The target is the Activator of Hsp90 ATPase homologue 1/2-like C-terminal domain-containing protein from Actinomycetes.

Target sequence: MSHSLVQVYTVYINAPASKVWAAITTSEGNNEWGYGGDLEVELTPGGSYRNLTTPAMRAIGMGDVAVTGVVEKVEEEKLLVLSWLPSWHPDSTPTRLTWELSEFDGPVTRVVLTHDATAAPEYADELAGGDDPNQGGGGWPWSLSGLKTYCETGGRLAGSGSDGHDFE

Starting nanobody (VHH), numbered sequentially along the chain: EVQLVESGGGLVQPGRSLTLSCAASGFHFRLTVFGWYRQAPGKQRELVAAIPSMQTMYADSVKGRFTISRDNAKNSIYLQMNSLRPEDTALYYCAATDLLSGDRNLYWGQGTQVTVSS

Modelled complex:
């Protein structure tokens, strides 16, 4: 069954919005959860968004950038809207990714991630991930679980790998 | 458990062709980047060809002679090697990494030997 072209994921994280925001918007944070890699982002409307490749991806010739985009809206610690174009679908139209953070007492931060892939239906099913995260391809559900783990414990979700240096 | 298994190596004369195969299991195949590396005796492992997306990449030394392809239905990656030369002699490895997971590992097969000599 194909997944929806507009996908919405919600997670609650035992952390203040400032910590969750830093995890999403900084290179240090991005390297610890989710898809990894250095992050170069200008957090202003019209700014560039570049999620760089991991050492393993570069070892297999992917070049320097895994995902490119343009920041469309920013409200610090509350909202980030950006266009999203993966290098493994270079001929696709950019899709839209929206991060919404709401802080409640605790502190607990609700994260709502909306990925609108209507512009590029050919890879919408990839975003939701596969059935077994130990086999790769965990998608946003796996990545958001990693964000929660990182923000709450400082650690990585089980199954996170090395940086690709096993052979030099 | 992920696994990459290469096959198709052998001894061939210069100018001939071989096709290498890599059977991949345990991967979400569409979300995995694959490539072929080779390691000649006494040399470092070098990337020969990769298929990270719709585009392919080749080392200059094999451009026009080697072609990488993938068959998503068979979970297999291929390297067609034409016009083989003695300098193509090496142990050839299939390699893989995931795109949309936190698994940042680079995975390797056991290798298949290609020997090109008269």
């Amino acid at each position: 069954m194909s997944h929806s072209l507009v996908q919405v994921y919600t997670v609650y994280i035992n952390a203040p919005a400032s910590k969750v925001w830093a995890a999403i918007t900084t290179s240090e944070g991005n390297n610890e959860w989710g898809y990894g890699g250095d992050l170069e982002v200008e957090l202003t409307p019209g700014g560039s968004y570049r999620n760089l490749t991991t050492p393993a991806m570069r070892a297999i010739g992917m070049g320097d950038v895994a995902v490119t985009g343009v920041v469309e809206k920013v409200e610090e610690e509350k909202l980030l809207v950006l266009s999203w174009l993966p290098s493994w679908h270079p001929d696709s139209t950019p899709t839209r990714l929206t991060w919404e953070l709401s802080e409640f007492d605790g502190p607990v931060t609700r994260v709502v991630l909306t990925h609108d892939a209507t512009a590029a239906p050919e890879y919408a099913d990839e975003l939701a991930g596969g059935d077994d995260p130990n086999q790769g391809g965990g998608g946003w559900p796996w990545s958001l679980s990693g964000l929660k783990t990182y923000c709450e414990t400082g650690g990585r979700l089980a199954g996170s790998g090395s940086d690709g240096h096993d052979f030099e | 458990e992920v696994q990459l298994v290469e096959s198709g190596g052998g001894l061939v004369q210069p100018g001939r062709s071989l096709t290498l195969s890599c059977a991949a299991s345990g991967f979400h195949f569409r979300l995995t980047v694959f490539g072929w590396y080779r390691q000649a005796p006494g040399k470092q492992r070098e990337l020969v060809a990769a298929i990270p997306s719709m585009q392919t990449m080749y080392a200059d030394s094999v451009k026009g002679r080697f072609t990488i392809s993938r068959d998503n239905a068979k979970n297999s990656i291929y390297l067609q090697m034409n016009s083989l030369r003695p300098e193509d002699t090496a142990l050839y490895y299939c390699a893989a990494t995931d795109l949309l997971s936190g698994d940042r590992n680079l995975y390797w097969g056991q290798g298949t030997q290609v020997t090109v000599s008269s």

Every structure here is modelled, and every binding outcome is a prediction drawn from those models, not a measurement.

The first design makes G102P in CDR3 of the starting nanobody, where the glycine forms a backbone hydrogen bond with target G161. With G102P, the binder is predicted to hold the target far less firmly. No reliable pose emerges. Proline lacks an amide hydrogen and restricts the backbone, either of which could disrupt this contact. The starting sequence remains the template, the best design so far on which the next is built.

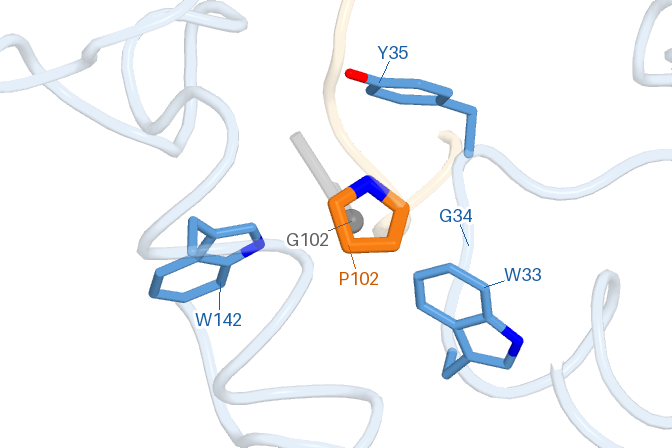
G102P beside target W33, G34, Y35 and W142, with the old side chain gray, the new one orange and target residues blue. Only one of the repeated predictions is pictured each time, with dashes for its possible hydrogen bonds; the text follows the consensus of the predictions, so the two can differ.

In M54S+T97V, the CDR2 methionine only grazes target W88, while the CDR3 threonine rests against target A56, M57 and I60. If both mutations are made, binding is likely to be better. V97 keeps target A56 and I60, S54 stays peripheral, and binder R104 gains contact with target Y35 and M57. Replacing a hydroxyl with a methyl plausibly suits this nonpolar helical patch, although neither mutation is tested alone. Both enter the template.

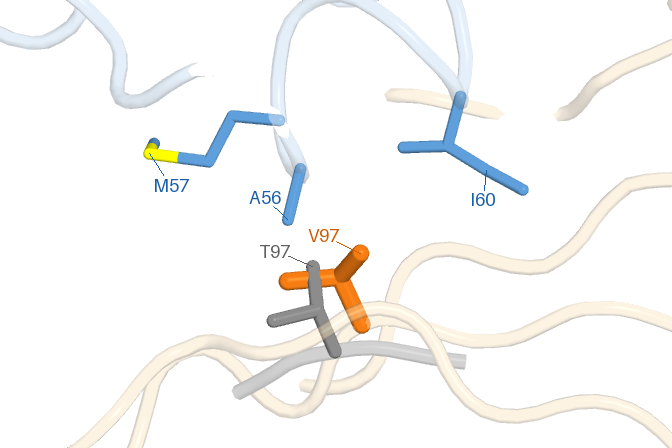
T97V with target A56, M57 and I60.

G26H+M57K changes a CDR1 glycine whose backbone bonds to target Q135 and a CDR2 methionine with no steady contact in the template. The predicted affinity of this variant comes out ahead. H26 keeps the same bond and K57 merely brushes target G61, so the new side chains explain little directly. Elsewhere, binder L99 reaches target M57 and the backbone of binder L100 bonds to target Y35, suggesting a better-seated CDR3. The pair is carried forward.

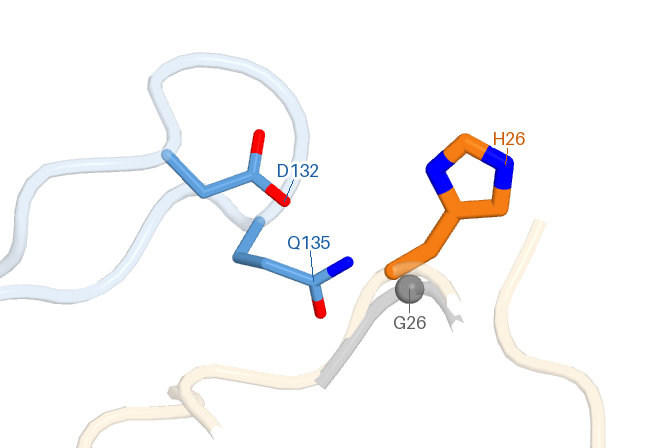
G26H with target D132 and Q135.

Q55W replaces a CDR2 glutamine that has no consistent partner on the target. Its computed consequence for complex formation is a large loss. The tryptophan bonds to the backbone of target S87 and lies against target P90, but the pose shifts: binder P52 leaves target G61 and M62, and binder S53 leaves target P90. Accommodating the large ring appears to cost more than it brings, and Q55 stays.

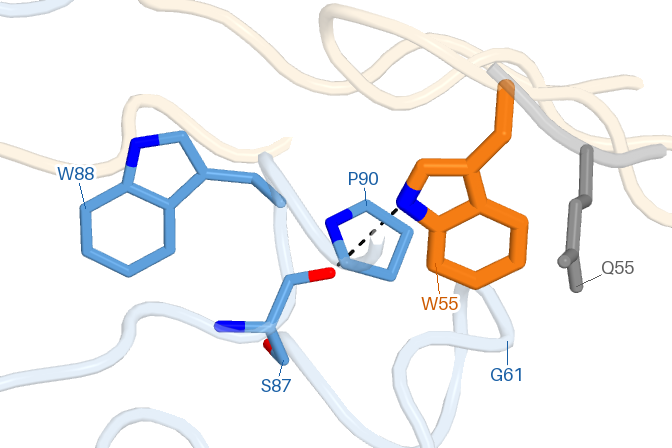
Q55W with target G61, S87, W88 and P90.

P52F+K57Q alters the CDR2 proline lying against target G61 and M62, together with the lysine that skims G61. With these mutations, the binder is expected to grip far less firmly, and the model cannot place it with confidence. Phenylalanine may be too bulky for the space beside target M62, but the lysine's replacement could also contribute. Neither is kept.

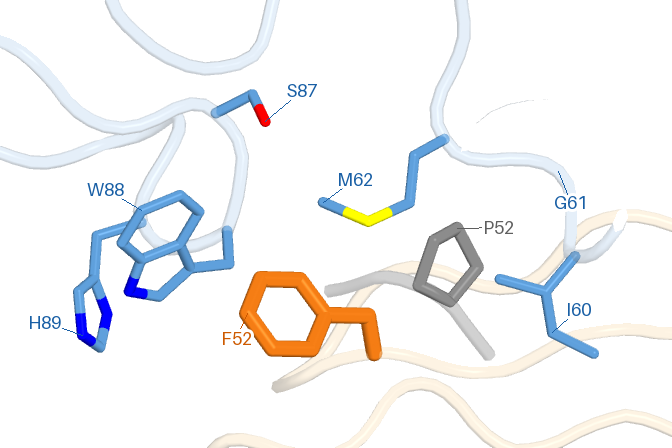
P52F laid onto the template's pose, with target I60, G61, M62, S87, W88 and H89.

H28L acts on the CDR1 histidine that contacts target Q135. If it is made, binding is likely to be much poorer. There is no trustworthy pose to inspect, but leucine offers neither a flat ring nor polar atoms, and the glycine-rich target loop around Q135 may favor those features. The template keeps H28.

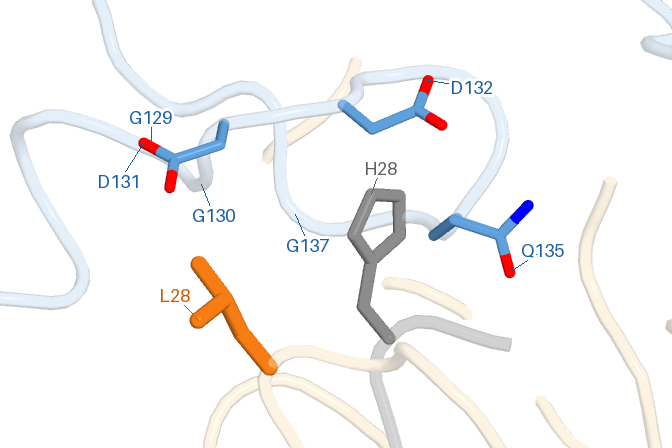
H28L with target G129, G130, D131, D132, Q135 and G137.

V33D+L100Q changes two nonpolar binder residues. V33 in CDR1 covers target I60 and M62, while L100 in CDR3 sits on target G138 and bonds through its backbone to target Y35. Predicted affinity falls far behind the template's, with no dependable pose. Burying a carboxylate against isoleucine and methionine is a likely penalty, though the glutamine's share cannot be separated. Both are dropped.

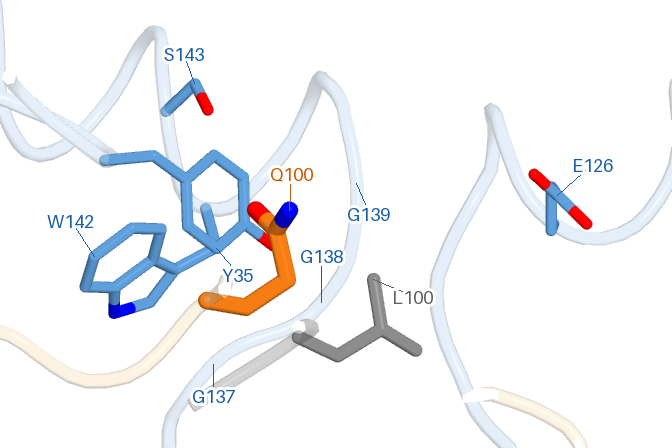
L100Q laid onto the template's pose, near target Y35, E126, G138 and W142.

In H26A+L106Y, the CDR1 histidine bonds to target Q135 through its backbone, and the CDR3 leucine leans on target I60. The modelled result is a large loss of binding, and the complex has no well-defined arrangement. Alanine could in principle keep a backbone bond, so suspicion falls on tyrosine crowding the target helix, but the pair does not settle this. The template is unchanged.

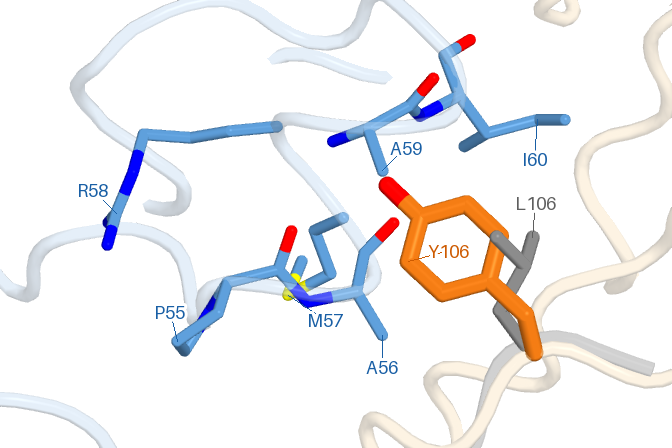
L106Y laid onto the template's pose, with target residues P55 through I60.

L99I+S101T introduces two beta-branched residues into CDR3. Binder L99 nestles among target M57, M62 and W88, and S101 lightly touches target Y35 and Q135. With this pair, the binder is predicted to hold the target less firmly. I99 retains target M62 and W88 but loses M57. T101 meets target G138, while binder L100 loses both that contact and its bond to target Y35. Branching on either side of L100 may distort the loop, and the pair is set aside.

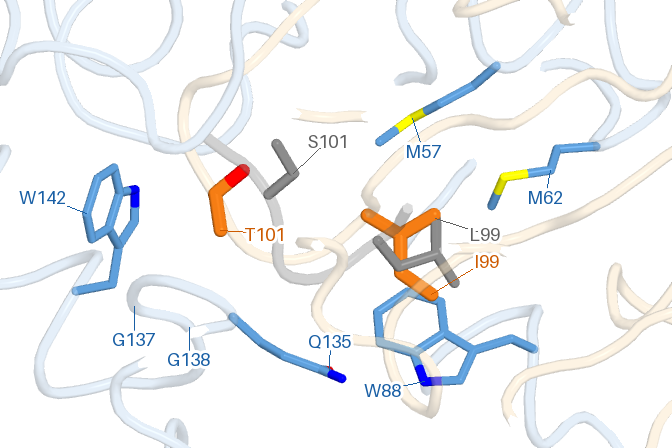
L99I+S101T with target M57, M62, W88, Q135, G138 and W142.

P52M+L100H replaces the proline on target G61 and M62 and the leucine that engages target Y35 and G138. If both are changed, binding is likely to be far poorer. M52 reaches target M62 and W88, and H100 keeps the leucine's partners while adding target E126, but binder S53 loses target W88 and P90. The contacts hardly explain so large a drop, though partly burying a polar histidine may be costly. Neither mutation is adopted.

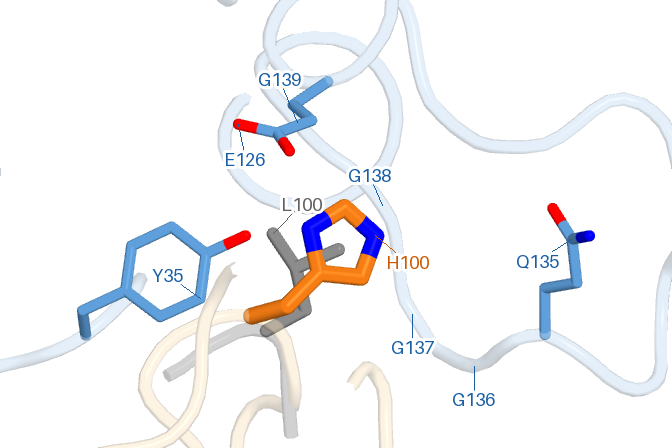
L100H with target Y35, E126 and Q135 through G139.

V33G+K57R removes the side chain covering target I60 and M62 and lengthens the one just reaching target G61. Set against the template, its computed affinity comes out far behind. R57 bonds to the backbone of target G61, but G33 scarcely meets target I60, the pose shifts, and binder L99 loses target M57. The new bond probably cannot compensate for the missing hydrophobic contact, and the template stands.

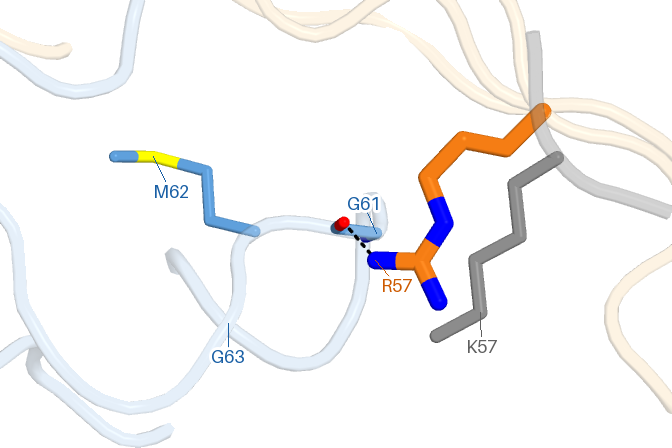
K57R with target G61, M62 and G63.

L31F+R104K involves a CDR1 leucine against target E126 and a CDR3 arginine lying along target Y35 and M57. The predicted consequence for the complex is a large loss. K104 keeps the arginine's partners, and F31 adds target W88 and Y123. However, binder H28 moves from target Q135 to E126, and binder H26 and L100 lose their backbone bonds to the target. The larger ring may push CDR1 out of place. This design is not carried forward.

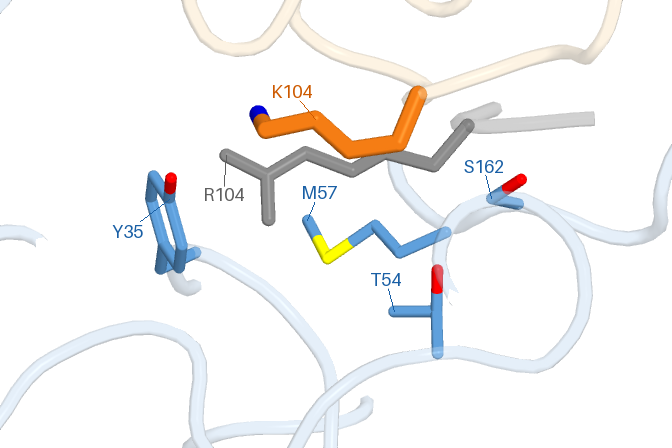
R104K with target Y35, T54, M57 and S162.

L99F+S101W puts aromatic rings in place of the leucine among target M57, M62 and W88 and the serine that grazes target Y35 and Q135. With both, the binder is expected to hold on far more weakly. The model finds no convincing pose, perhaps because CDR3 cannot fit this much added bulk against the target. Both are discarded.

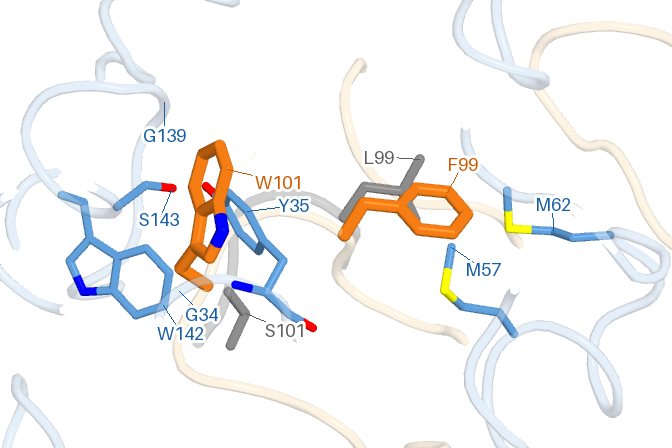
L99F+S101W laid onto the template's pose, near target Y35, M57, M62 and W142.

S101R+R104K changes the same lightly engaged serine, along with the arginine on target Y35 and M57. If these mutations are made, binding is likely to be better. In a shifted pose, R101 bonds to the backbone of target S160, while K104 bonds to that of target G34 and contacts target Y35, G36, T54 and M57. Binder H28 gains target G138 and W142, and binder L31 gains target W88. These additions apparently outweigh lost bonds to target Q135 and Y35. R104K also appears in the much weaker prediction with L31F, so the credit belongs to the present pair, which joins the template.

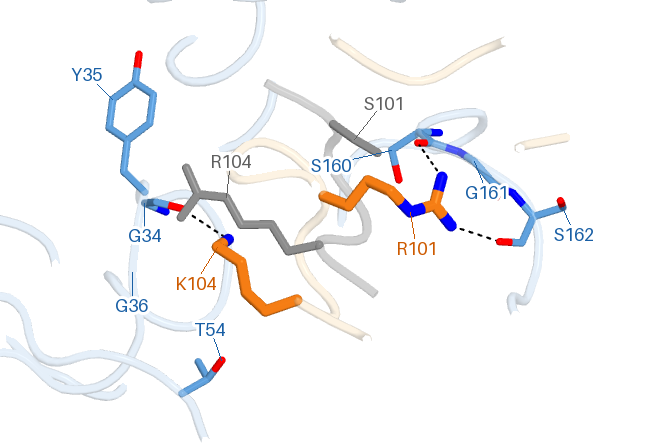
S101R+R104K with target G34, Y35, G36, T54 and S160 through S162.

P52L revisits the CDR2 proline, which in this template only brushes target W88. The variant's predicted affinity comes out ahead. L52 contacts both target M62 and W88, binder S53 gains hydrogen bonds to target H89 and E126, and binder Q55 meets target W88, although a few CDR3 contacts lapse. Leucine seems to fill a hydrophobic gap and let CDR2 settle. Phenylalanine and methionine were tried with second mutations and in an earlier pose, so their results do not show that only leucine fits. P52L is carried forward.

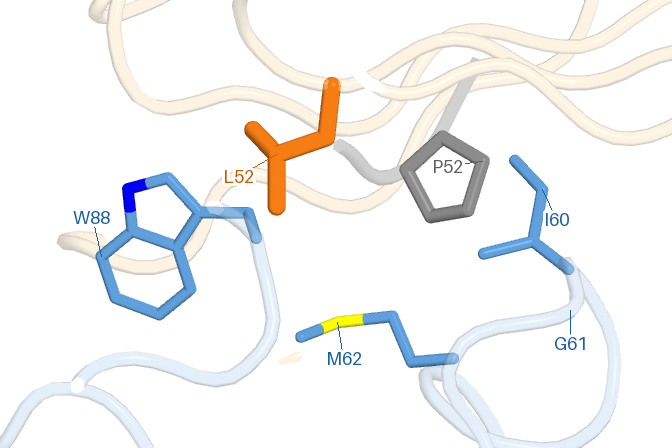
P52L with target I60, G61, M62 and W88.

H28D+L106I replaces the histidine now lying against target G136, G138 and W142 and the leucine on target I60. The computed effect on complex formation is a large loss. I106 keeps target I60 and adds F167, but D28 trades the histidine's contacts for a backbone bond with target Q135, and binder S53 loses its hydrogen bonds. Losing the ring is the likelier cause, in line with H28L, though L106I is not tested separately. Neither is retained.

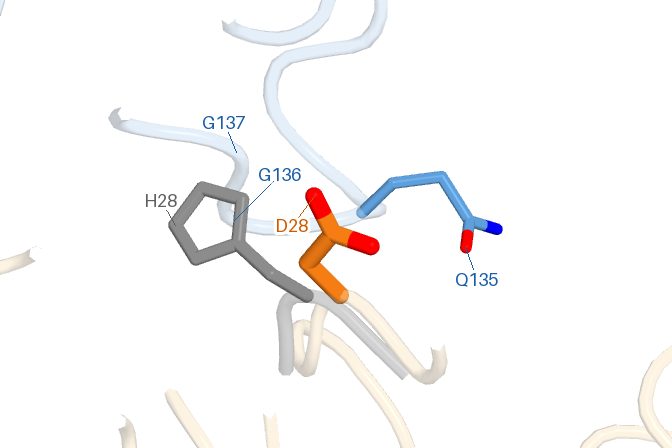
H28D with target Q135, G136 and G137, the old binder laid onto the new pose.

The best design overall is the template reached with P52L. It carries G26H+P52L+M54S+M57K+T97V+S101R+R104K and is predicted to bind far better than the start, with a confidently modelled interface.

Final sequence: EVQLVESGGGLVQPGRSLTLSCAASHFHFRLTVFGWYRQAPGKQRELVAAILSSQTKYADSVKGRFTISRDNAKNSIYLQMNSLRPEDTALYYCAAVDLLRGDKNLYWGQGTQVTVSS

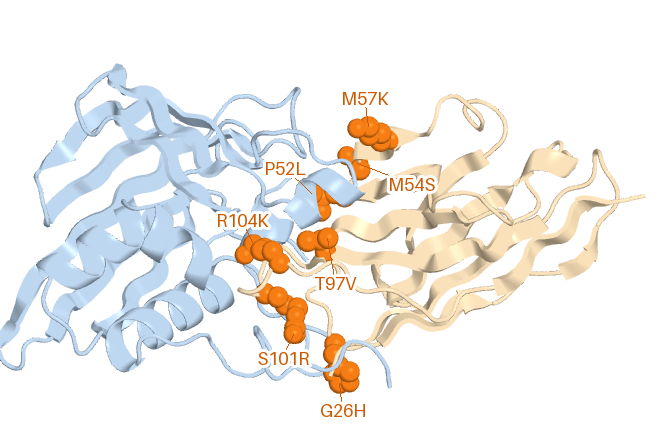
The whole final complex, target pale blue and binder pale orange, with side chains that differ from the start as orange spheres.

The predictions favor a binder that covers the target's hydrophobic surface at A56, M57, I60, M62 and W88 with medium-sized aliphatic side chains: V33, L52, V97, L99 and L106, supported by framework L47. Binder L31 extends this cover toward target E126 and L127. Binder L100 and H28 lie against target G138 and W142, and histidine is preferred over leucine at position 28.

Around that core, the models favor hydrogen bonds, largely to the target's backbone. Binder Y37, K57, R101 and K104 reach the main chain of target A59, G61, G159 and G34, respectively, so the long basic residues appear to act as donors, with no salt bridge modelled. Small, polar binder S53 bonds to target H89 and E126, and the backbone of binder G102 engages target R156 and S160.

Single mutations argue against proline at binder position 102, tryptophan at 55 and leucine at 28. Paired mutations argue, less certainly, against aspartate or glycine at 33, aspartate at 28, polar residues at 100, beta-branching at 99 and 101, and large aromatics at 31, 52, 99, 101 or 106. The predictions favor side chains that fit the available space, since a larger one can gain contacts of its own while the interface as a whole fares worse.